Designing a minibinder against a PH domain-containing protein

The target is a PH domain-containing protein from Sphingobacteriaceae, and the sequence used here may be just one domain of it.

Target sequence: MRANLTREDFEEWLFAMSEKLEEFTNFFEQETSKKLSYSPQSIDDVEEWLLVKFSSTEEILKAEHQYTLDLVSRYIGETFRENLRGKWDIDLEHEKDIYYHLPVVVADKGSRPIAPYPLITASVNKRGGSYIGAVLNHALRGGN

The site combines helical residues, among them L61, P118, L119, A122, N125, K126 and Y131, with loops carrying K96 to Y100 and R112. The binder has 64 residues and meets the site mainly through its second and third helices.

Starting design: MIDVNKLSKEEKIKVLKEIKEHSDKKEMFQSAIDILEKADDDDELPADEAFFHIYTKGLKELNQ

A model of the two together, with the target as the first chain:
Amino acid sequence: MRANLTREDFEEWLFAMSEKLEEFTNFFEQETSKKLSYSPQSIDDVEEWLLVKFSSTEEILKAEHQYTLDLVSRYIGETFRENLRGKWDIDLEHEKDIYYHLPVVVADKGSRPIAPYPLITASVNKRGGSYIGAVLNHALRGGN
Amino acid sequence: MIDVNKLSKEEKIKVLKEIKEHSDKKEMFQSAIDILEKADDDDELPADEAFFHIYTKGLKELNQ
């Protein structure tokens, strides 16, 4: 249950990051023949794949997809973290925060956190193919 | 079949209010409603992100 999520749980999630990122990038290359580079172009490639893989929000909610969605969330977030020189963080205290218990990337002190999993759900609902890239480009221009 | 992509800002707020009435996480839904209510036309990306995130969370609660 999310109510029992601890700092240690988040630290364990972070500890596995390098291994999980490698797992996803290898899977993606095998699946699509595209090598991921933690770049804006690679975000567009991943977003295109997401729209093919997930036809709807209801599909995202299926238990069978949750492992894959964690891998994609890690890749998207790490791309943002690298390009914005940010840090991974989590809110374990403020239950009213819309990103409570979700891993986020914080670029600058006081800037709005970037939550990779919500970017996926917004992308799949909007179906445009350029939503996540637009968020990254906006953040690169110093947007909040 | 309702296409939530085509809802106006006001319609999105109404959807979230209806879900909030039945949620155990009312304050979180209210936080998303507040974000949508304060958003102007230039805040489309964060408003859409907040809406679809919280809408999806509401659907997950119904499926549990």
């Amino acid at each position: 249950m999310r109510a029992n999520l601890t700092r240690e749980d988040f630290e364990e999630w972070l500890f596995a990051m390098s291994e999980k990122l490698e797992e996803f990038t290898n899977f993606f290359e095998q699946e699509t023949s595209k090598k991921l580079s933690y770049s804006p172009q690679s975000i567009d490639d991943v977003e295109e794949w997401l729209l093919v893989k997930f036809s709807s929000t209801e599909e995202i909610l299926k238990a069978e997809h949750q492992y894959t969605l964690d891998l994609v969330s890690r890749y998207i977030g790490e791309t943002f973290r690298e390009n914005l020189r940010g840090k991974w963080d989590i809110d374990l205290e403020h239950e009213k925060d819309i990103y409570y218990h979700l891993p986020v990337v914080v670029a600058d002190k006081g800037s709005r956190p970037i939550a990779p999993y919500p970017l996926i759900t917004a992308s799949v609902n909007k179906r445009g193919g350029s939503y996540i890239g637009a968020v990254l480009n906006h953040a690169l221009r110093g947007g909040n | 079949m309702i296409d939530v992509n085509k809802l106006s800002k006001e319609e999105k707020i109404k959807v979230l209010k209806e879900i909030k009435e039945h949620s155990d996480k009312k304050e979180m839904f209210q936080s998303a409603i507040d974000i949508l209510e304060k958003a102007d036309d230039d805040d489309e990306l964060p408003a859409d992100e907040a809406f679809f995130h919280i809408y999806t969370k509401g659907l997950k609660e119904l499926n549990q």

All structures and outcomes here are computed, and none has been checked by experiment. Each step mutates the binder and is compared with the best design so far.

What happens with S31Y+E49Y+N63F? The binder's S31 hydrogen-bonds to the backbone of target K96, and its N63 grazes target L61. Its E49 forms a salt bridge with the target's R112, hydrogen-bonds to Y99 and rests against P118 and L119.

Result: Affinity is expected to fall sharply, and no reliable complex is predicted. Three added rings may crowd the interface, but their effects cannot be separated. The starting design stays.

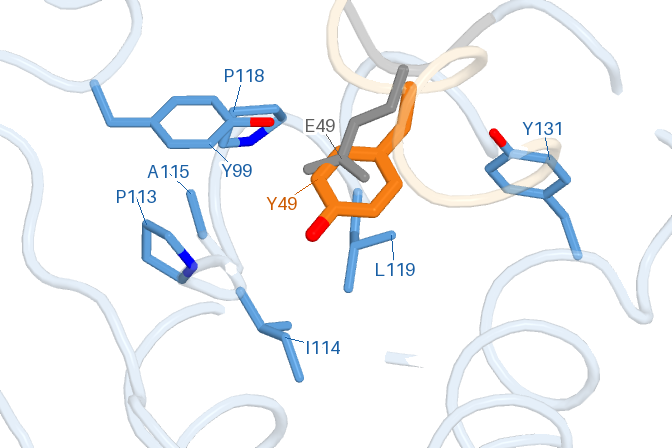
E49Y near target Y99, P118, L119 and Y131, with the old side chain gray, the new one orange and the target's residues blue. Here and below, any dashes link polar atoms that lie close in one sampled model; the text counts only contacts that most of the models share.

How does E27D+L59Q fare? The binder's E27 brushes target K96, while its L59 lies at the fringe of target T57, E58 and L61.

Result: The pair is expected to reduce affinity greatly and is dropped. D27 lies against target K96, but Q59 has no lasting contact. The binder gains hydrogen bonds to target H138 and loses the one from its S31 to target K96, which suggests a shift in how it sits.

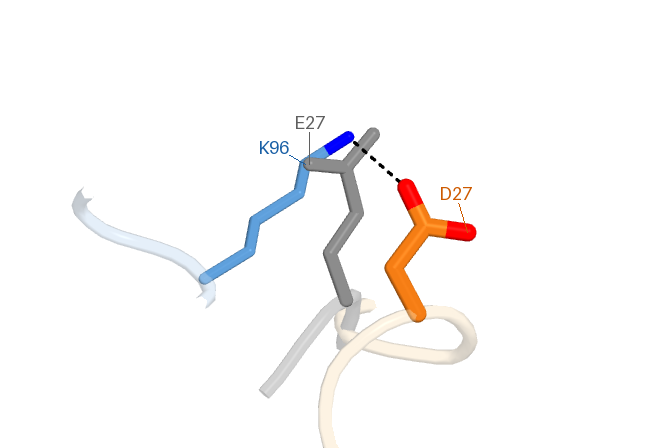
E27D beside target K96.

What about two aspartates, S31D+P46D? The binder's S31 has its hydrogen bond to the target's K96 backbone, and its P46 only just reaches target R112.

Result: This is expected to reduce affinity, so it is not kept. D46 forms a salt bridge with target R112. D31 bonds to the backbone of target I98 instead of K96, but brings its negative charge close to target D97. That repulsion may outweigh the new bridge.

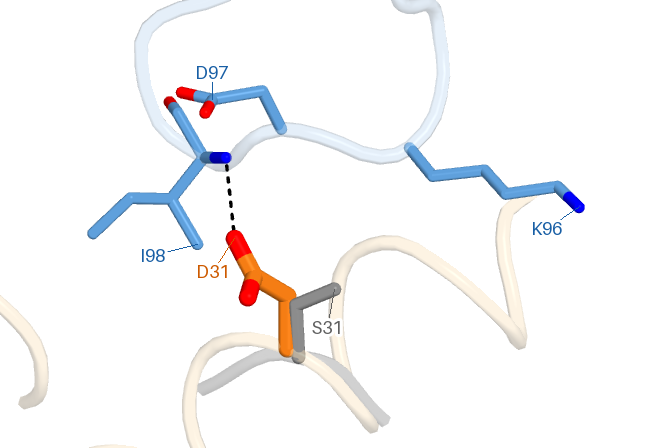
S31D among target K96, D97 and I98.

What does T56M+K57F do? The binder's T56 sits against target T57, L61 and T121, whereas its K57 has no regular partner on the target.

Result: A large reduction in affinity is expected, and the pair is discarded. M56 keeps those neighbours and adds target I60, while F57 finds no partner. Contacts from binder M28 to target K96 and from binder K60 to target L61 disappear. Perhaps the longer methionine nudges the helix out of place, though neither mutation is tested alone.

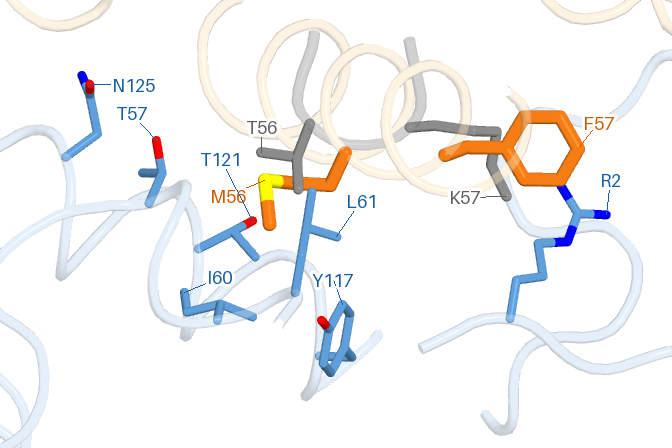
T56M+K57F near target T57, I60, L61 and T121.

How does the design respond to E44K+F52I+K57P? The binder's F52 lies across target A122, N125 and K126. Neither its E44 nor its K57 holds on to the target.

Result: The trio is expected to reduce affinity severely, with no trustworthy binding mode, and is set aside. Proline lacks the backbone hydrogen donor that a helix uses, so P57 may distort the third helix. The other mutations could also contribute.

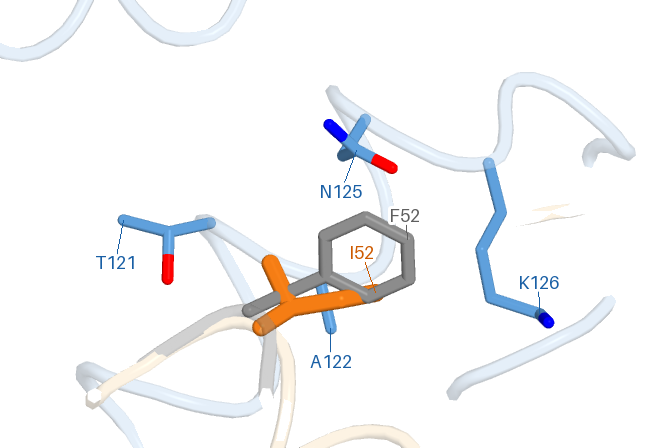
F52I beside target T121, A122, N125 and K126.

What follows from L59M alone? The binder's L59 makes only glancing contact with target T57, E58 and L61.

Result: Even this mild exchange is expected to reduce affinity greatly, so leucine stays. M59 makes no consistent contact. The binder gains contacts with target R112 and H138, while its S31, I35 and T56 lose theirs with target K96, I98 and T57, respectively. Leucine may help hold the binder's own helices in position.

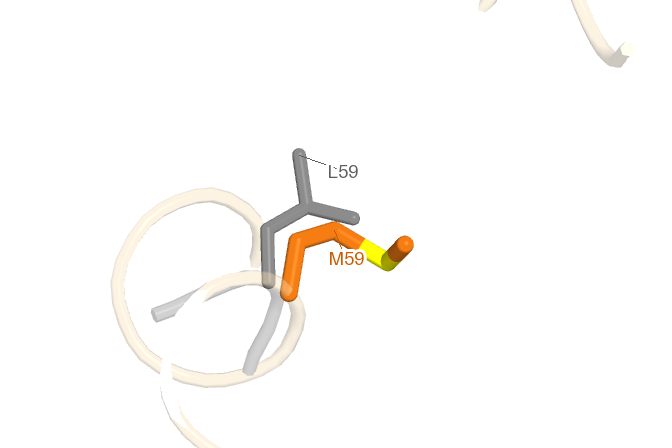
L59M, with the old binder laid onto the new pose and no target residue near enough to draw.

And K60W? The binder's K60 leans on target L61.

Result: Affinity is expected to stay about the same, and the mutation is not adopted. W60 meets that same leucine, so the larger ring apparently finds little extra to hold.

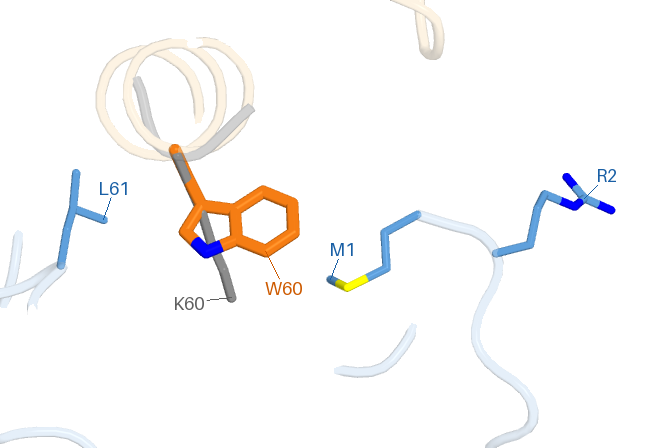
K60W near target M1, R2 and L61.

Where does M28F+A32K lead? The binder's M28 nestles against target K96, I98 and Y100, and its A32 skims target I98.

Result: Affinity is expected to drop steeply, and the complex cannot be modelled with confidence. A rigid ring may fit this loop less well than flexible methionine, or the lysine may need more room than alanine leaves. Neither is kept.

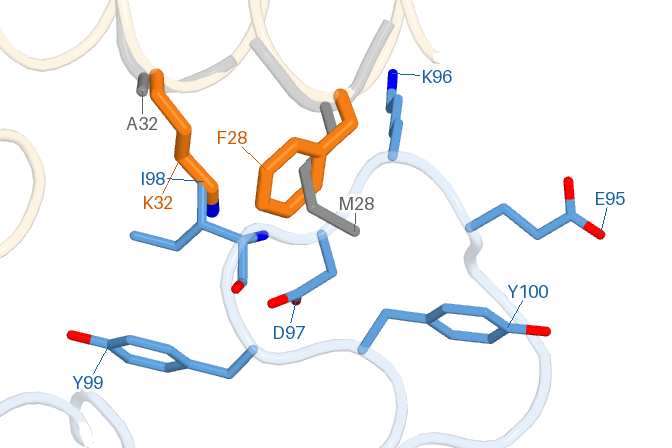
M28F+A32K near target E95 to Y100, with the variant laid onto the earlier design's pose.

What if the pair is M28F+D48L? Besides altering the binder's contact with target K96, I98 and Y100, this replaces its D48, which forms a salt bridge with target K126.

Result: This pair is also expected to reduce affinity greatly and is dropped, having no dependable placement on the target. Leucine cannot balance the lysine's charge, so the ring and the missing bridge are both plausible causes.

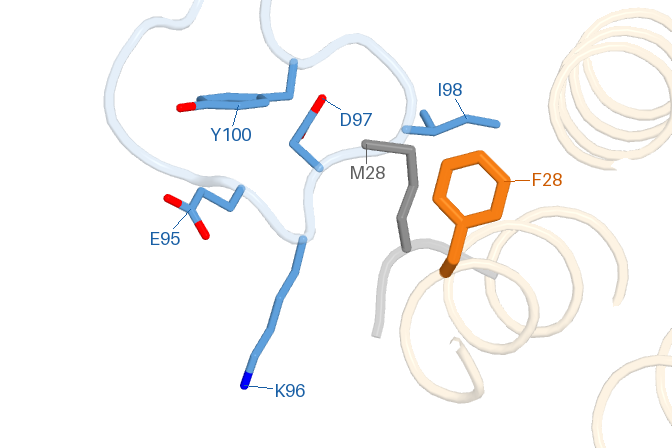
M28F beside target K96, I98 and Y100.

How does I54V+L59T compare? The binder's I54 touches target I98, and its L59 borders target T57, E58 and L61.

Result: These smaller side chains are expected to reduce affinity and are not carried forward. V54 still reaches target I98, but T59 has no stable partner. Binder E27 gains a salt bridge with target K96, yet binder M28 loses target K96 and I98, and S31 loses its hydrogen bond. The second helix seems to sit differently on the loop.

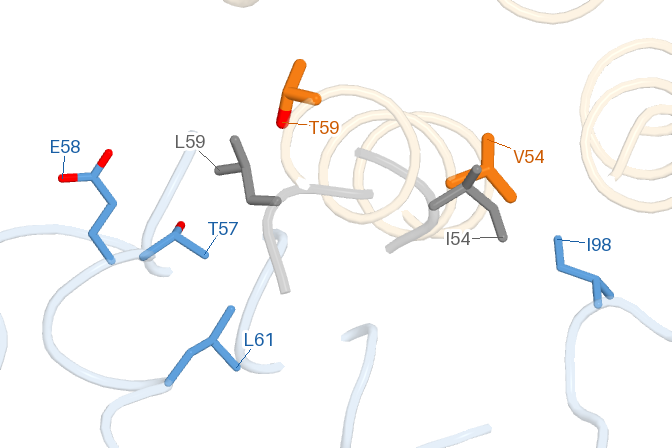
I54V+L59T with target T57, E58, L61 and I98.

What comes of M28F+L59D+K60E? The binder's M28 rests on the target loop around I98, its L59 lightly meets target T57, E58 and L61, and its K60 touches target L61.

Result: A major loss of affinity is expected, with no convincing complex, and the set is discarded. Two new acids near target E58 could be repelled. M28F has now featured in three such losses, though never by itself.

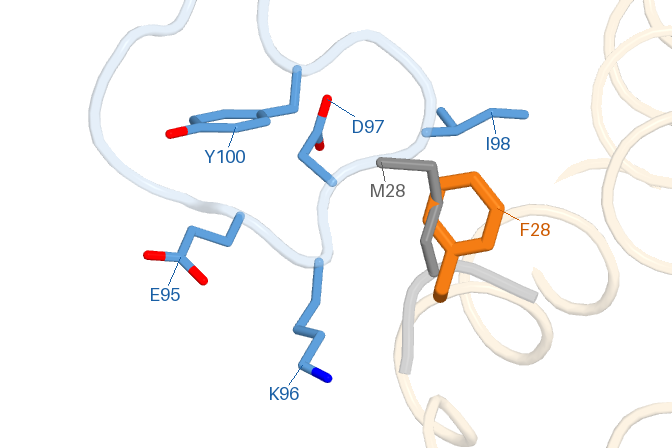
M28F next to target E95, K96, D97, I98 and Y100.

What is the effect of L59V? It shortens the binder side chain that skirts target T57, E58 and L61 while keeping it hydrophobic.

Result: Valine is expected to reduce affinity sharply, so leucine remains. V59 has no persistent contact, and the interface offers little explanation for so large a change. As with methionine, the binder's internal fit may depend on leucine's particular shape.

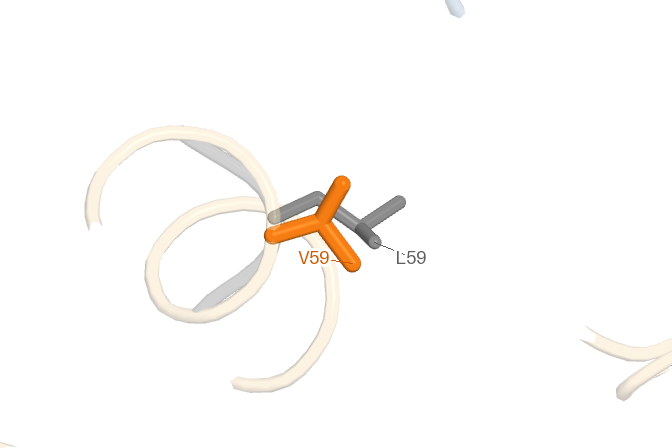
L59V, with the old binder laid onto the new pose and no target residue within drawing range.

How about H53N+K60S? The binder's H53 hydrogen-bonds to the backbone of target I98 and fits against I98, Y99 and P118. Its K60 contacts target L61.

Result: The two are expected to reduce affinity greatly and are left behind, as no bound arrangement is reliably predicted. Asparagine can form hydrogen bonds but lacks histidine's ring surface, a likely cost here, although K60S may share the blame.

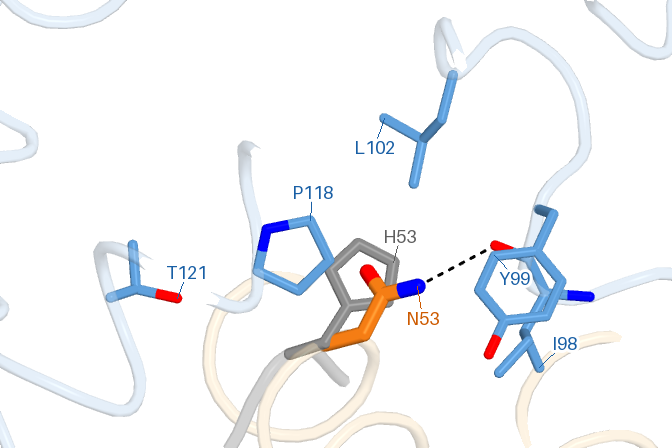
H53N among target I98, Y99, L102 and P118.

What does P46L bring? The binder's P46, in its third helix, makes only faint contact with target R112.

Result: This mutation is expected to enhance affinity and gives the best design so far. L46 settles against target R112, and binder E49 now also rests on target Y99. Leucine probably covers the nonpolar stem of the arginine better than proline does.

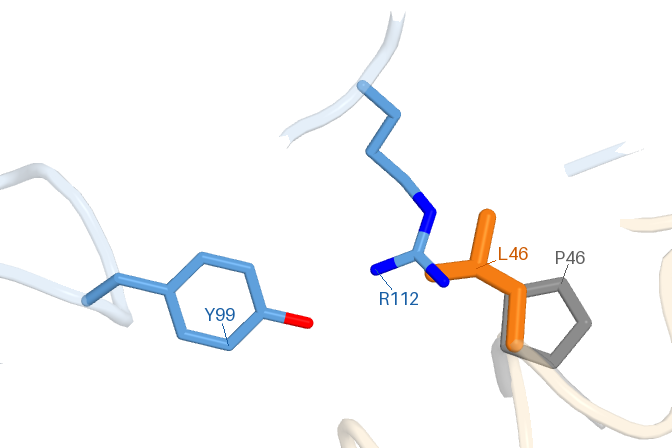
P46L near target Y99 and R112.

What does E27D do by itself? In the design carrying P46L, the binder's E27 lies against target K96.

Result: Essentially no change in affinity is expected, and E27 is retained. D27 keeps the charge and the contact. This points to L59Q as the likelier cause of the loss when the two were paired, although the background now differs.

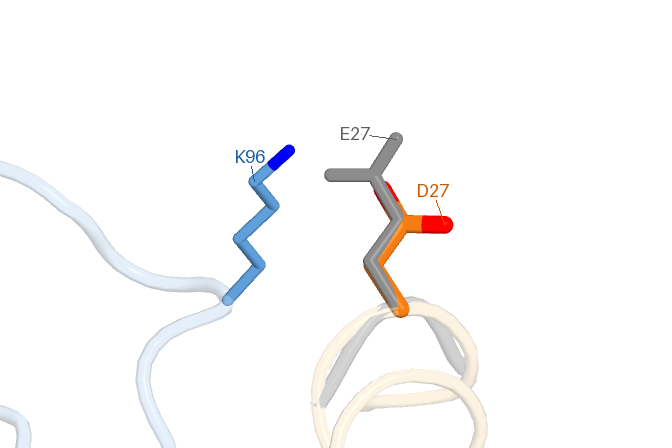
E27D alongside target K96.

What happens with N5S+K57Y? The binder's N5, in a loop, hydrogen-bonds to the backbone of target N125. Its K57 still lacks a regular target contact.

Result: Together they are expected to enhance affinity, and both join P46L in the best design so far. S5 gives up the hydrogen bond and only brushes target N125 and K126, while Y57 finds no steady partner. These contacts do not account for the gain.

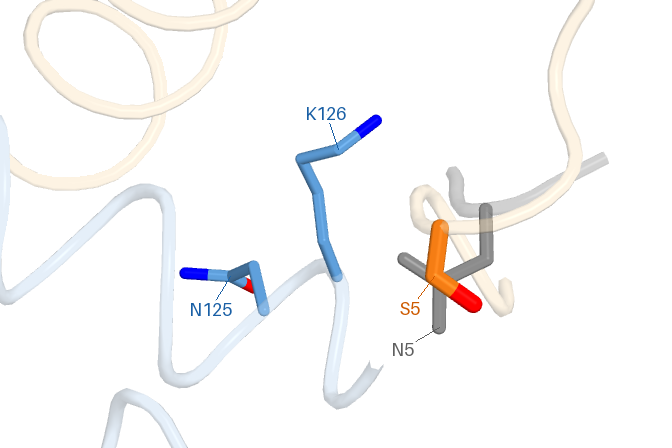
N5S beside target N125 and K126.

How does E49F+F52Q+K60Q turn out? The binder's E49 now contacts target Y99, P118 and L119, with a hydrogen bond to Y99 and another from its backbone to Y131. The binder's F52 covers target A122, N125 and K126, and its K60 meets target L61.

Result: The combination is expected to enhance affinity, and all three are kept. F49 loses target Y99 but spans P118, L119, A122 and Y131, retaining the backbone bond. Q52 stays against target A122 and K126 and hydrogen-bonds to N125, while Q60 keeps target L61. Binder S5 also gains a backbone hydrogen bond to target K126. A ring on the hydrophobic patch and an amide by the polar asparagine plausibly match the surface better, though no single mutation can be credited.

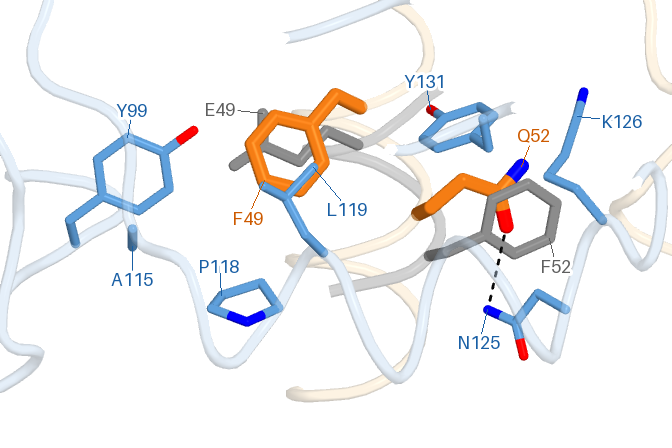
E49F+F52Q near target Y99, P118, L119, N125, K126 and Y131.

The best design overall carries N5S+P46L+E49F+F52Q+K57Y+K60Q. It is expected to enhance affinity greatly over the start, and its interface is predicted with confidence. In this model, binder Y57 reaches target M1 and binder L46 also touches target H138.

Final design: MIDVSKLSKEEKIKVLKEIKEHSDKKEMFQSAIDILEKADDDDELLADFAFQHIYTYGLQELNQ

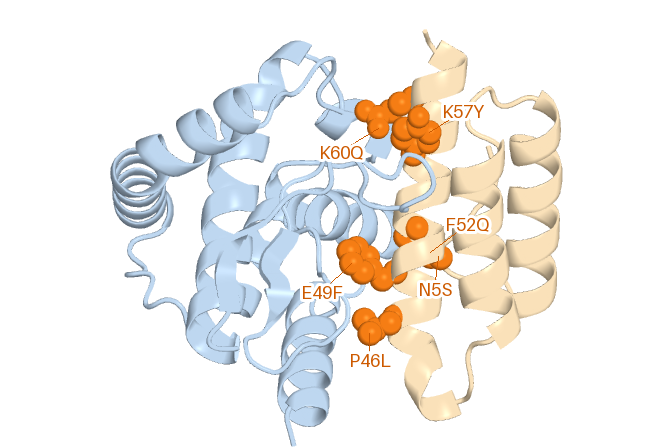
The whole final complex, with the target pale blue, the binder pale orange and the side chains that differ from the start as orange spheres.

For this target, the predictions favor hydrophobic binder residues along the third helix: L45 against target Y131, A134 and V135, L46 against target R112, and F49 over target P118, L119 and A122. Beside these they favor polar partners, with binder D48 pairing with target K126, and binder Q52 and T56 hydrogen-bonding to target N125. The target loop around I98 is held by the binder's flexible M28, small S31, ring-bearing H53 and hydrophobic I54. Binder position 27 accepts either acid, and position 60 tolerates varied long side chains against target L61.

The predictions argue most clearly against replacing binder L59, however little it touches the target. On the weaker evidence of combined mutations, they also disfavor phenylalanine at binder position 28, an acid at 31 near target D97, proline at 57, and giving up the binder's D48, H53 or T56.